The target was a bacterial DUF192 domain-containing protein.

Target sequence: MPTRHVAIVDETTGRTLAAEARVAERFGERLRGLMFTARLRPGEGLVIVPCASIHMLGMRFPIDAVFFDRAGVVTKVVRGLRPWVGLAFAPRGTRGVAELPLGAAVETEAGHRLRFEPPL

Starting minibinder sequence: QKITMAELLIIIYALLLIKPKEEARELALKATRRFMEEHGEEDEDWEEGFEEVFRGLAEVVERRARRARRR

This is the structural model for those sequences.
């Protein structure tokens, strides 16, 4: 019921990936994702948990996607997923995904460790 | 085998492309319920999210169909 927000920090680089990302945990929230949303401002994002795949159907803007496991370790990064045509599937062991503004994940790589504040 | 959420969304979109809207909605609801059962999903308000997705995709399909007829 309550929508909560988290900050996302890539501890490996020291960069903040999002200052205030919404967390989608309920099925309806995860189904909708960012579909039909006009944009993400810098510092915004959406964390979808659980999640192991991305579609870009109904999206209006490109995103960077960071998949992570239960320990917060990045399992895959896909940059510049395009509206309508973008599609990605996470490796086994992935817990969720952070959907971020284009360019936010420029220095983040698989194996980096994320920190969520507050914790997921 | 269980389908992913991305595949569910693709199925919903495909249904809108090949069926009348009302029938597509019924079939999409059935597919979504089956997905939730197979994955152990529980969400009392899931239908609101579904309706937002379905309505938005339906509008896109209708808009694109109008454009295609003019060509």
């Amino acid at each position: 019921m309550p929508t909560r927000h988290v900050a996302i920090v890539d501890e490996t680089t020291g960069r903040t990936l999002a200052a205030e990302a919404r967390v989608a945990e309920r099925f309806g929230e995860r189904l909708r994702g960012l579909m039909f949303t006009a944009r993400l401002r810098p510092g915004e994002g959406l964390v979808i948990v659980p999640c192991a795949s991305i579609h870009m159907l109904g999206m209006r803007f490109p995103i960077d996607a960071v998949f992570f496991d239960r320990a917060g370790v990045v399992t895959k990064v896909v940059r510049g997923l395009r509206p309508w045509v973008g599609l990605a599937f996470a490796p086994r062991g992935t817990r969720g995904v952070a959907e971020l503004p284009l360019g936010a994940a420029v220095e983040t790589e698989a194996g980096h460790r994320l920190r969520f504040e507050p914790p997921l | 085998q269980k389908i992913t959420m991305a595949e569910l969304l693709i199925i919903i979109y495909a249904l809108l492309l090949i069926k009348p809207k009302e029938e597509a909605r019924e079939l999409a609801l059935k597919a979504t319920r089956r997905f939730m059962e197979e994955h152990g999903e529980e969400d009392e308000d899931w239908e609101e999210g579904f309706e937002e997705v379905f309505r938005g995709l339906a509008e896109v399909v209708e808009r694109r169909a109008r454009r295609a007829r003019r060509r």

All structures and binding outcomes described here are computed predictions, with no experimental support.

## Position 57

With alanine in place of Leu57, the binder was predicted to underperform the reference, initially the starting design. In the binder's third helix, leucine had packed against target Met35, Phe36 and Trp84, whereas alanine only grazed Met35. A methyl group was probably too small to cover this hydrophobic patch.

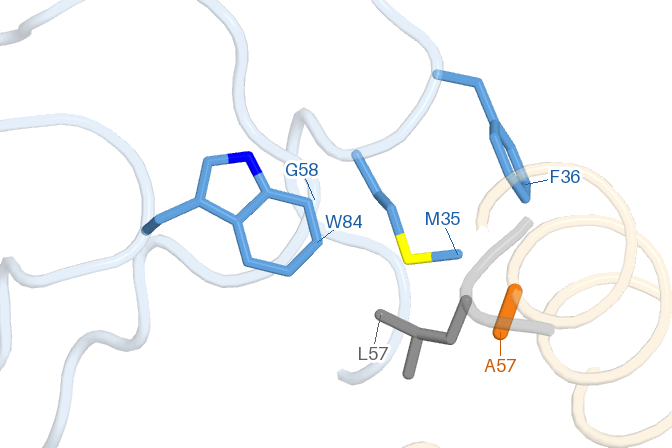
Alanine in place of Leu57 near target Met35, Phe36 and Trp84, with the old side chain gray, the new one orange and target residues blue. Each close-up shows one of several predicted models, with close polar atoms joined by dashes; the text counts only contacts that most of the models share.

## Positions 6 and 43

With phenylalanine in place of Ala6 and tyrosine in place of Asp43, predicted affinity probably sank below the reference. In the first helix, phenylalanine added packing against target His55, Leu57 and Leu87. Tyrosine, however, lost all the loop aspartate's steady contacts, including a salt bridge to target Arg26 and hydrogen bonds to the target's Phe27 and Gly28 backbone. Either substitution could have been responsible.

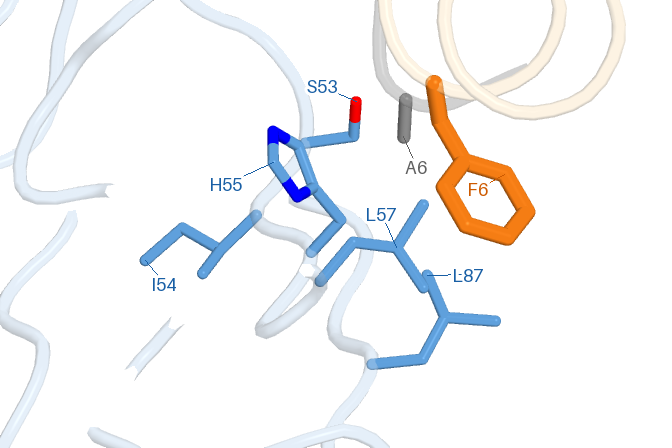
Phenylalanine in place of Ala6 near target His55, Leu57 and Leu87.

## Positions 36 and 60

The variant with arginine in place of Met36 and proline in place of Val60 was modelled as an improved binder and became the reference. Arg36, in the second helix, still packed against target Phe27, and Pro60, in the third, against target Trp84. Binder Tyr13 and Leu57 gained contact with target Leu57, while several contacts elsewhere disappeared. No clear cause emerged.

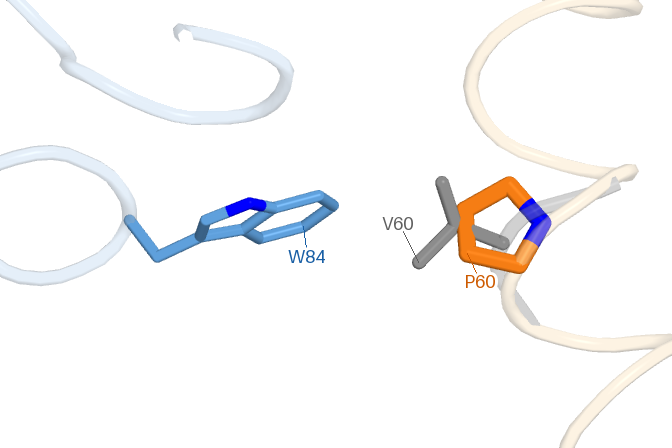
Proline in place of Val60 beside target Trp84.

## Positions 8 and 41

Judged against the reference, isoleucine in place of Leu8 with aspartate in place of Glu41 greatly diminished predicted binding. Position 8, in the first helix, remained marginal to the interface, and the loop aspartate kept the packing on target Phe27 and salt bridge to target Arg30. Binder Leu9 lost contact with target His55, but the contacts hardly explained so large a decline.

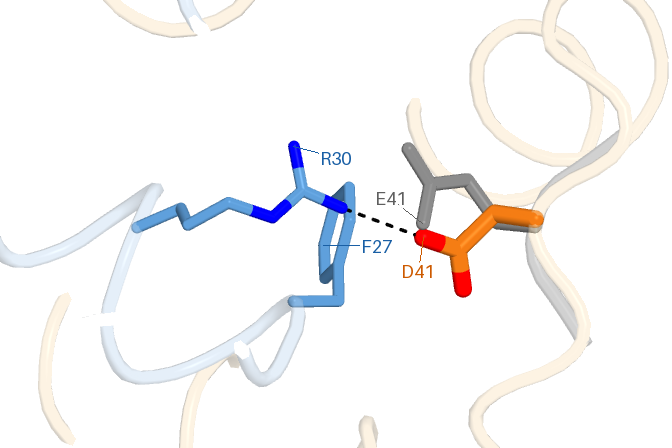
Aspartate in place of Glu41 beside target Phe27 and Arg30.

## Positions 52 and 53

When the binder carried alanine in place of Glu52 and threonine in place of Val53, predicted affinity fell. These third-helix positions lost, respectively, a salt bridge and packing with target Arg32. Threonine still met target Leu31 and Met35, but its hydroxyl may have suited these nonpolar neighbours poorly.

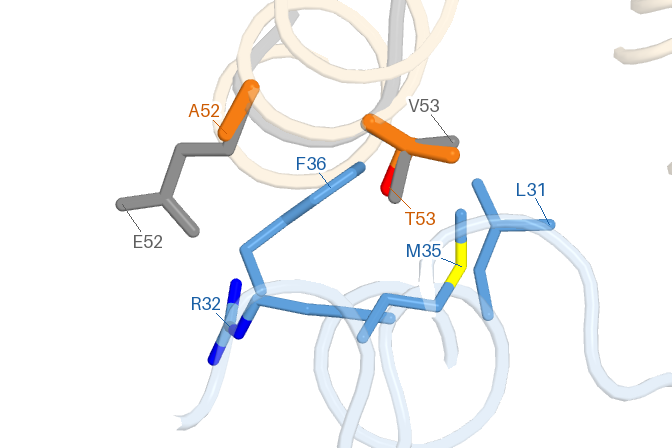
Alanine in place of Glu52 and threonine in place of Val53 near target Leu31, Arg32 and Met35.

## Position 49

Modelling indicated that aspartate in place of Gly49 strengthened the interface, and this variant became the reference. Glycine, in the third helix, had only brushed target Gly28 and Leu31. Aspartate packed against Gly28 and formed a salt bridge with target Arg32, so the gain plausibly came from adding complementary charge at a nearly unused position.

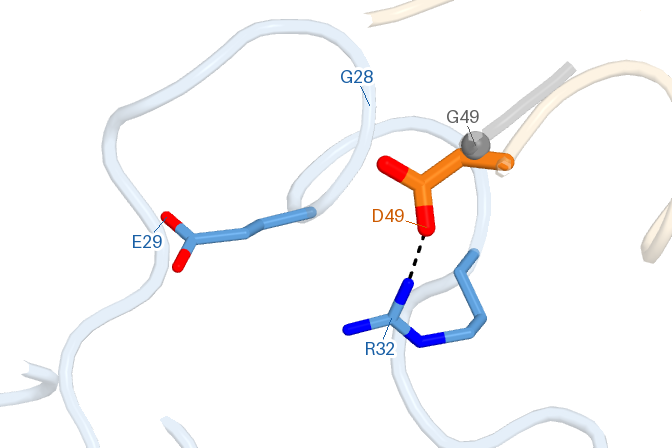
Aspartate in place of Gly49 near target Gly28 and Arg32.

## Positions 1 and 9

With glycine in place of Gln1 and valine in place of Leu9, the binder was expected to outbind the reference, and both were carried forward. Neither terminal residue contacted the target steadily. Valine preserved the first helix's packing on target His55, and binder Leu57 regained target Phe36. The smaller side chain may have eased the fit, although it was not tested alone.

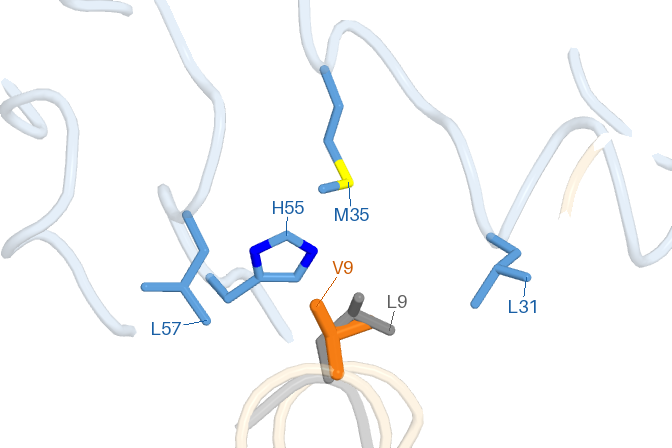
Valine in place of Leu9 near target Leu31, Met35 and His55.

## Position 52

With arginine in place of Glu52, predicted affinity probably stayed level with the reference, which was retained. A salt bridge to target Arg32 gave way to two neighbouring positive charges. That bridge thus appeared dispensable, perhaps because binder Asp49 already paired with Arg32.

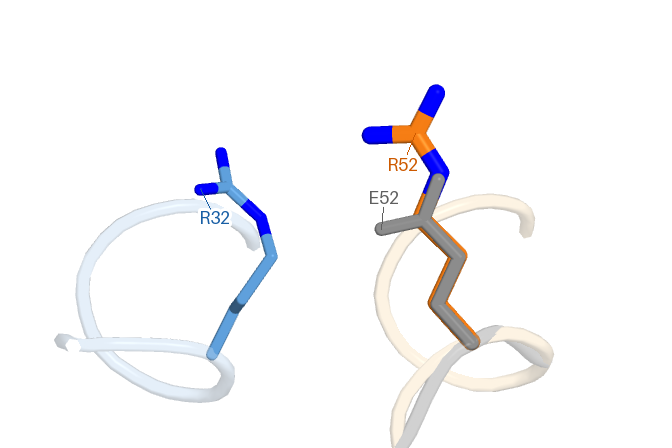
Arginine in place of Glu52 beside target Arg32.

## Positions 9 and 10

The variant with methionine in place of Val9 and aspartate in place of Ile10 was modelled as a compromised binder. Methionine kept the contact with target His55, but binder Ala6 lost its packing on target Ser53, Ile54 and His55. The longer side chain may have shifted the first helix, or the new charge may have been unfavourable near target Leu57.

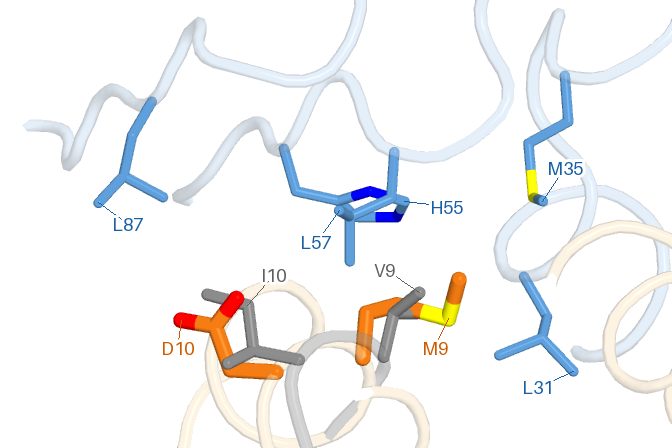
Methionine in place of Val9 and aspartate in place of Ile10 near target His55, Leu57 and Leu87.

## Position 41

Judged against the reference, aspartate in place of Glu41 alone conferred essentially no change in predicted binding and was not adopted. The shorter acid still reached target Phe27 and Arg30. This pointed to Ile8, or the combination, as the source of the earlier large decline, although the reference had since changed.

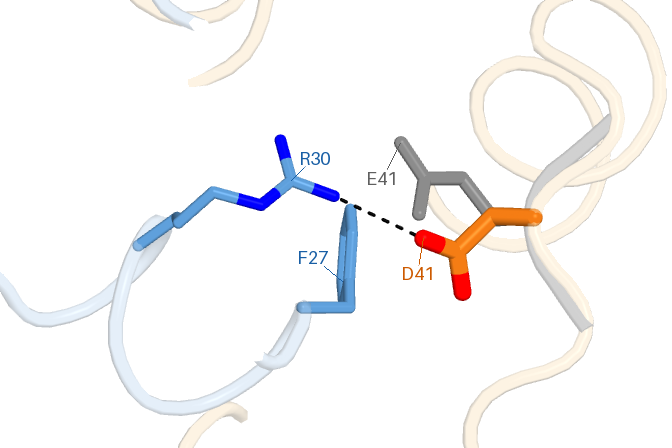
Aspartate in place of Glu41 beside target Phe27 and Arg30.

## Position 41 again

When the binder carried isoleucine in place of Glu41, predicted affinity held, and the reference stood. Isoleucine packed against target Phe27 but could not form the salt bridge to target Arg30, suggesting that this loop position did not need a charge.

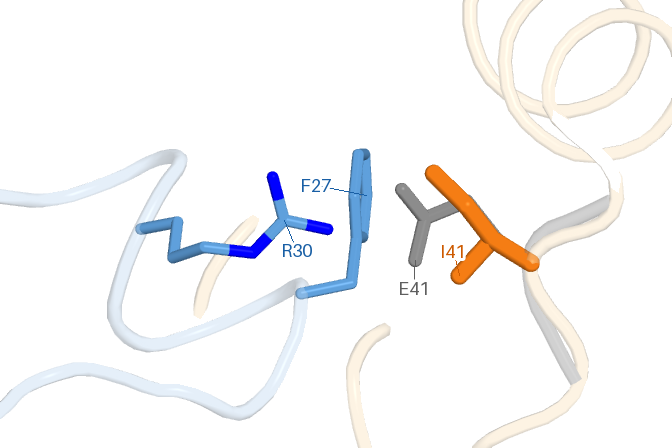
Isoleucine in place of Glu41 beside target Phe27 and Arg30.

## Position 60

Modelling indicated that alanine in place of Pro60 left interface strength about the same, so proline stayed. Both residues packed against target Trp84, which binder Arg64 now also reached. The proline ring was evidently not required.

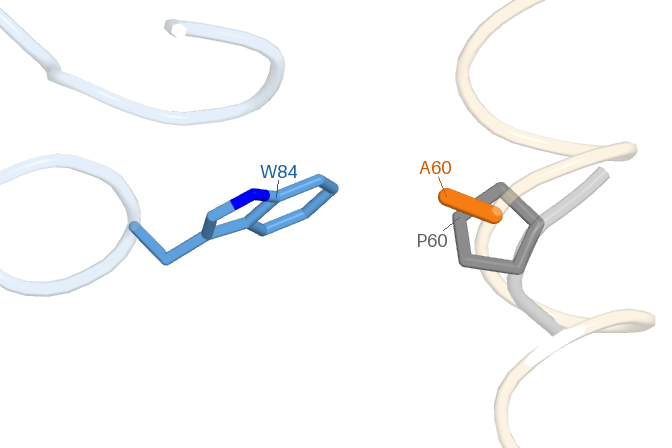
Alanine in place of Pro60 beside target Trp84.

## Positions 4 and 44

With methionine in place of Thr4 and aspartate in place of Glu44, the binder was predicted to track the reference closely, and neither was kept. Methionine retained packing on target Ser53 and Phe89 and added target Ala52, without evident benefit. Neither acid at loop position 44 engaged the target steadily.

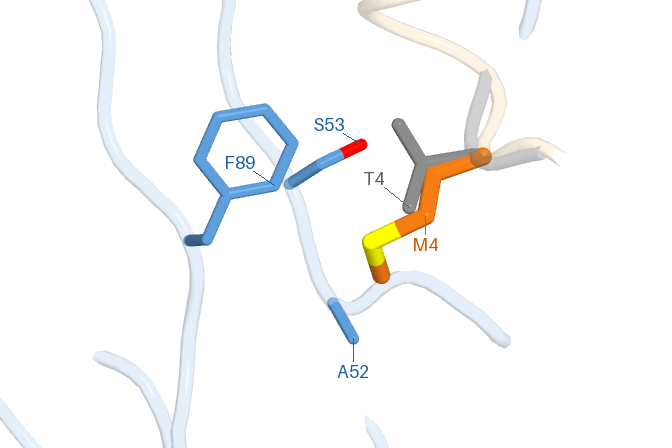
Methionine in place of Thr4 near target Ala52, Ser53 and Phe89.

## Positions 35 and 41

With leucine in place of Phe35 and aspartate in place of Glu41, predicted affinity probably dropped below the reference. Both positions still packed against target Phe27, and aspartate added a hydrogen bond to its backbone. Since Asp41 alone had been neutral, leucine was the likelier cause, perhaps matching Phe27 less well than the second helix's original aromatic ring.

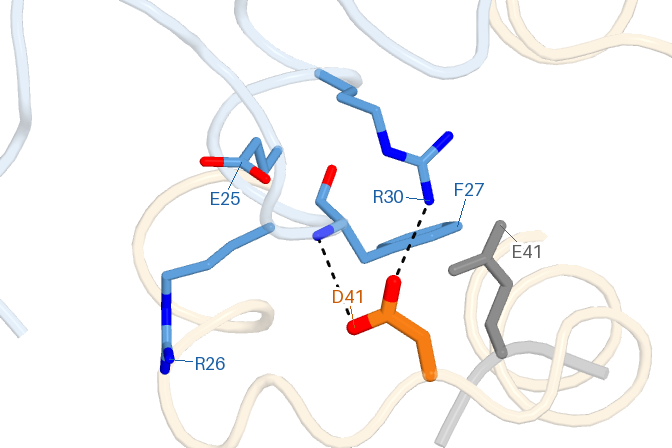
Aspartate in place of Glu41 near target Arg26, Phe27 and Arg30.

## Positions 7 and 43

The variant with alanine in place of Glu7 and serine in place of Asp43 was modelled as equivalent to the reference and was not adopted. Alanine gave up the first-helix contact with target Phe89. Serine, unlike the earlier tyrosine, kept packing on target Arg26 and a hydrogen bond to the target's Phe27 backbone, suggesting that a small polar residue sufficed.

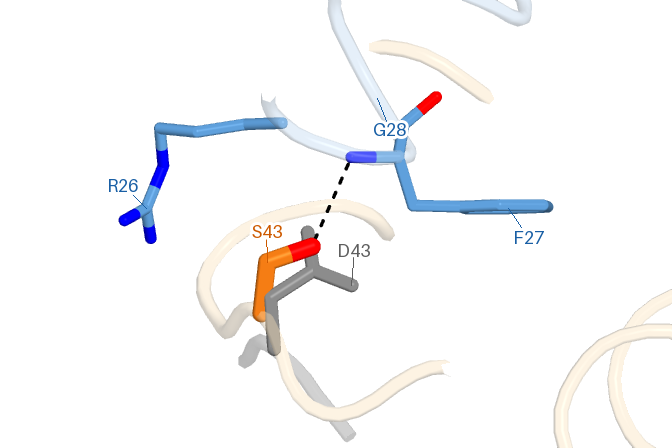
Serine in place of Asp43 near target Arg26, Phe27 and Gly28.

## Positions 52 and 56

Judged against the reference, proline in place of Glu52 with serine in place of Gly56 diminished predicted binding. Both new residues packed against target Phe36, but the position 52 salt bridge vanished, and binder Leu57 lost target Phe36 and Trp84. Proline may have distorted the third helix, or serine may have crowded it, displacing the leucine.

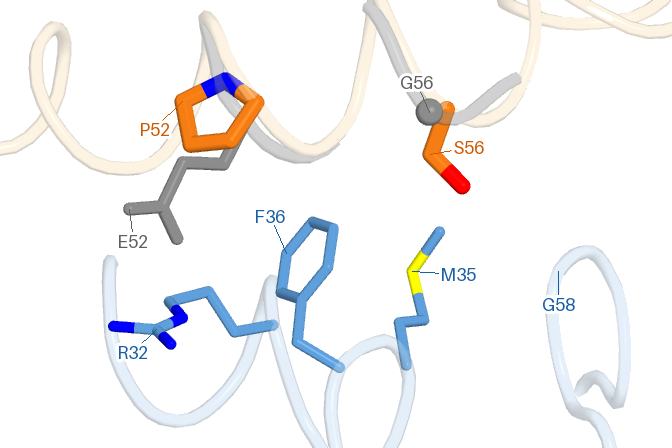
Proline in place of Glu52 and serine in place of Gly56 near target Arg32, Met35 and Phe36.

## Position 52 again

When the binder carried tyrosine in place of Glu52, predicted affinity held, and glutamate was retained. Tyrosine traded the salt bridge for packing on target Arg32 and Phe36 and a hydrogen bond to the target's Met35 backbone, an apparently even exchange.

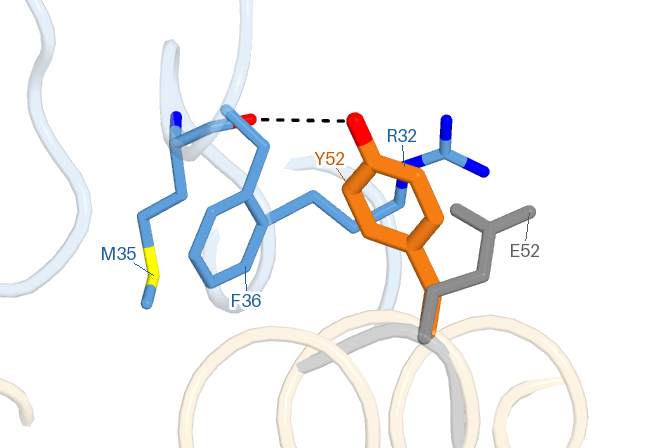
Tyrosine in place of Glu52 near target Arg32, Met35 and Phe36.

## Overall best design

The best design combined Gly1, Val9, Arg36, Asp49 and Pro60. It was predicted to bind far better than the starting design, with a confidently modelled interface.

Final sequence: GKITMAELVIIIYALLLIKPKEEARELALKATRRFREEHGEEDEDWEEDFEEVFRGLAEPVERRARRARRR

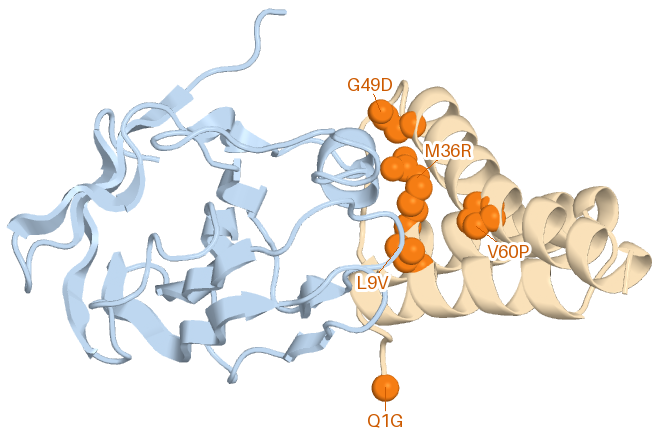
The final complex, with the target pale blue, the binder pale orange and side chains that differ from the start as orange spheres.

## What the predictions favor

The predictions favored hydrophobic coverage of two target patches. Target Phe27 was surrounded by binder Met5, Thr32, Phe35, Arg36 and Trp46 and the loop residues 41 and 43, with an aromatic apparently preferred at 35. The patch spanning target Leu31, Met35, Phe36 and Trp84 called for a substantial nonpolar residue at binder position 57 and probably a nonpolar one at 53, while proline or alanine served at 60.

An acid at binder position 49, paired with target Arg32, gave the only predicted gain traced to a single substitution. Compact residues at binder positions 6 and 9 appeared to suit the target strand around His55, and a small polar residue suited 43. Charge was individually dispensable at 41 and 52.

The clearest change to avoid was alanine in place of Leu57. Binder Phe6 with Tyr43, Ile8 with Asp41, Ala52 with Thr53, Met9 with Asp10, Leu35 with Asp41, and Pro52 with Ser56 were also disfavored, although each was shown to be so only as a pair.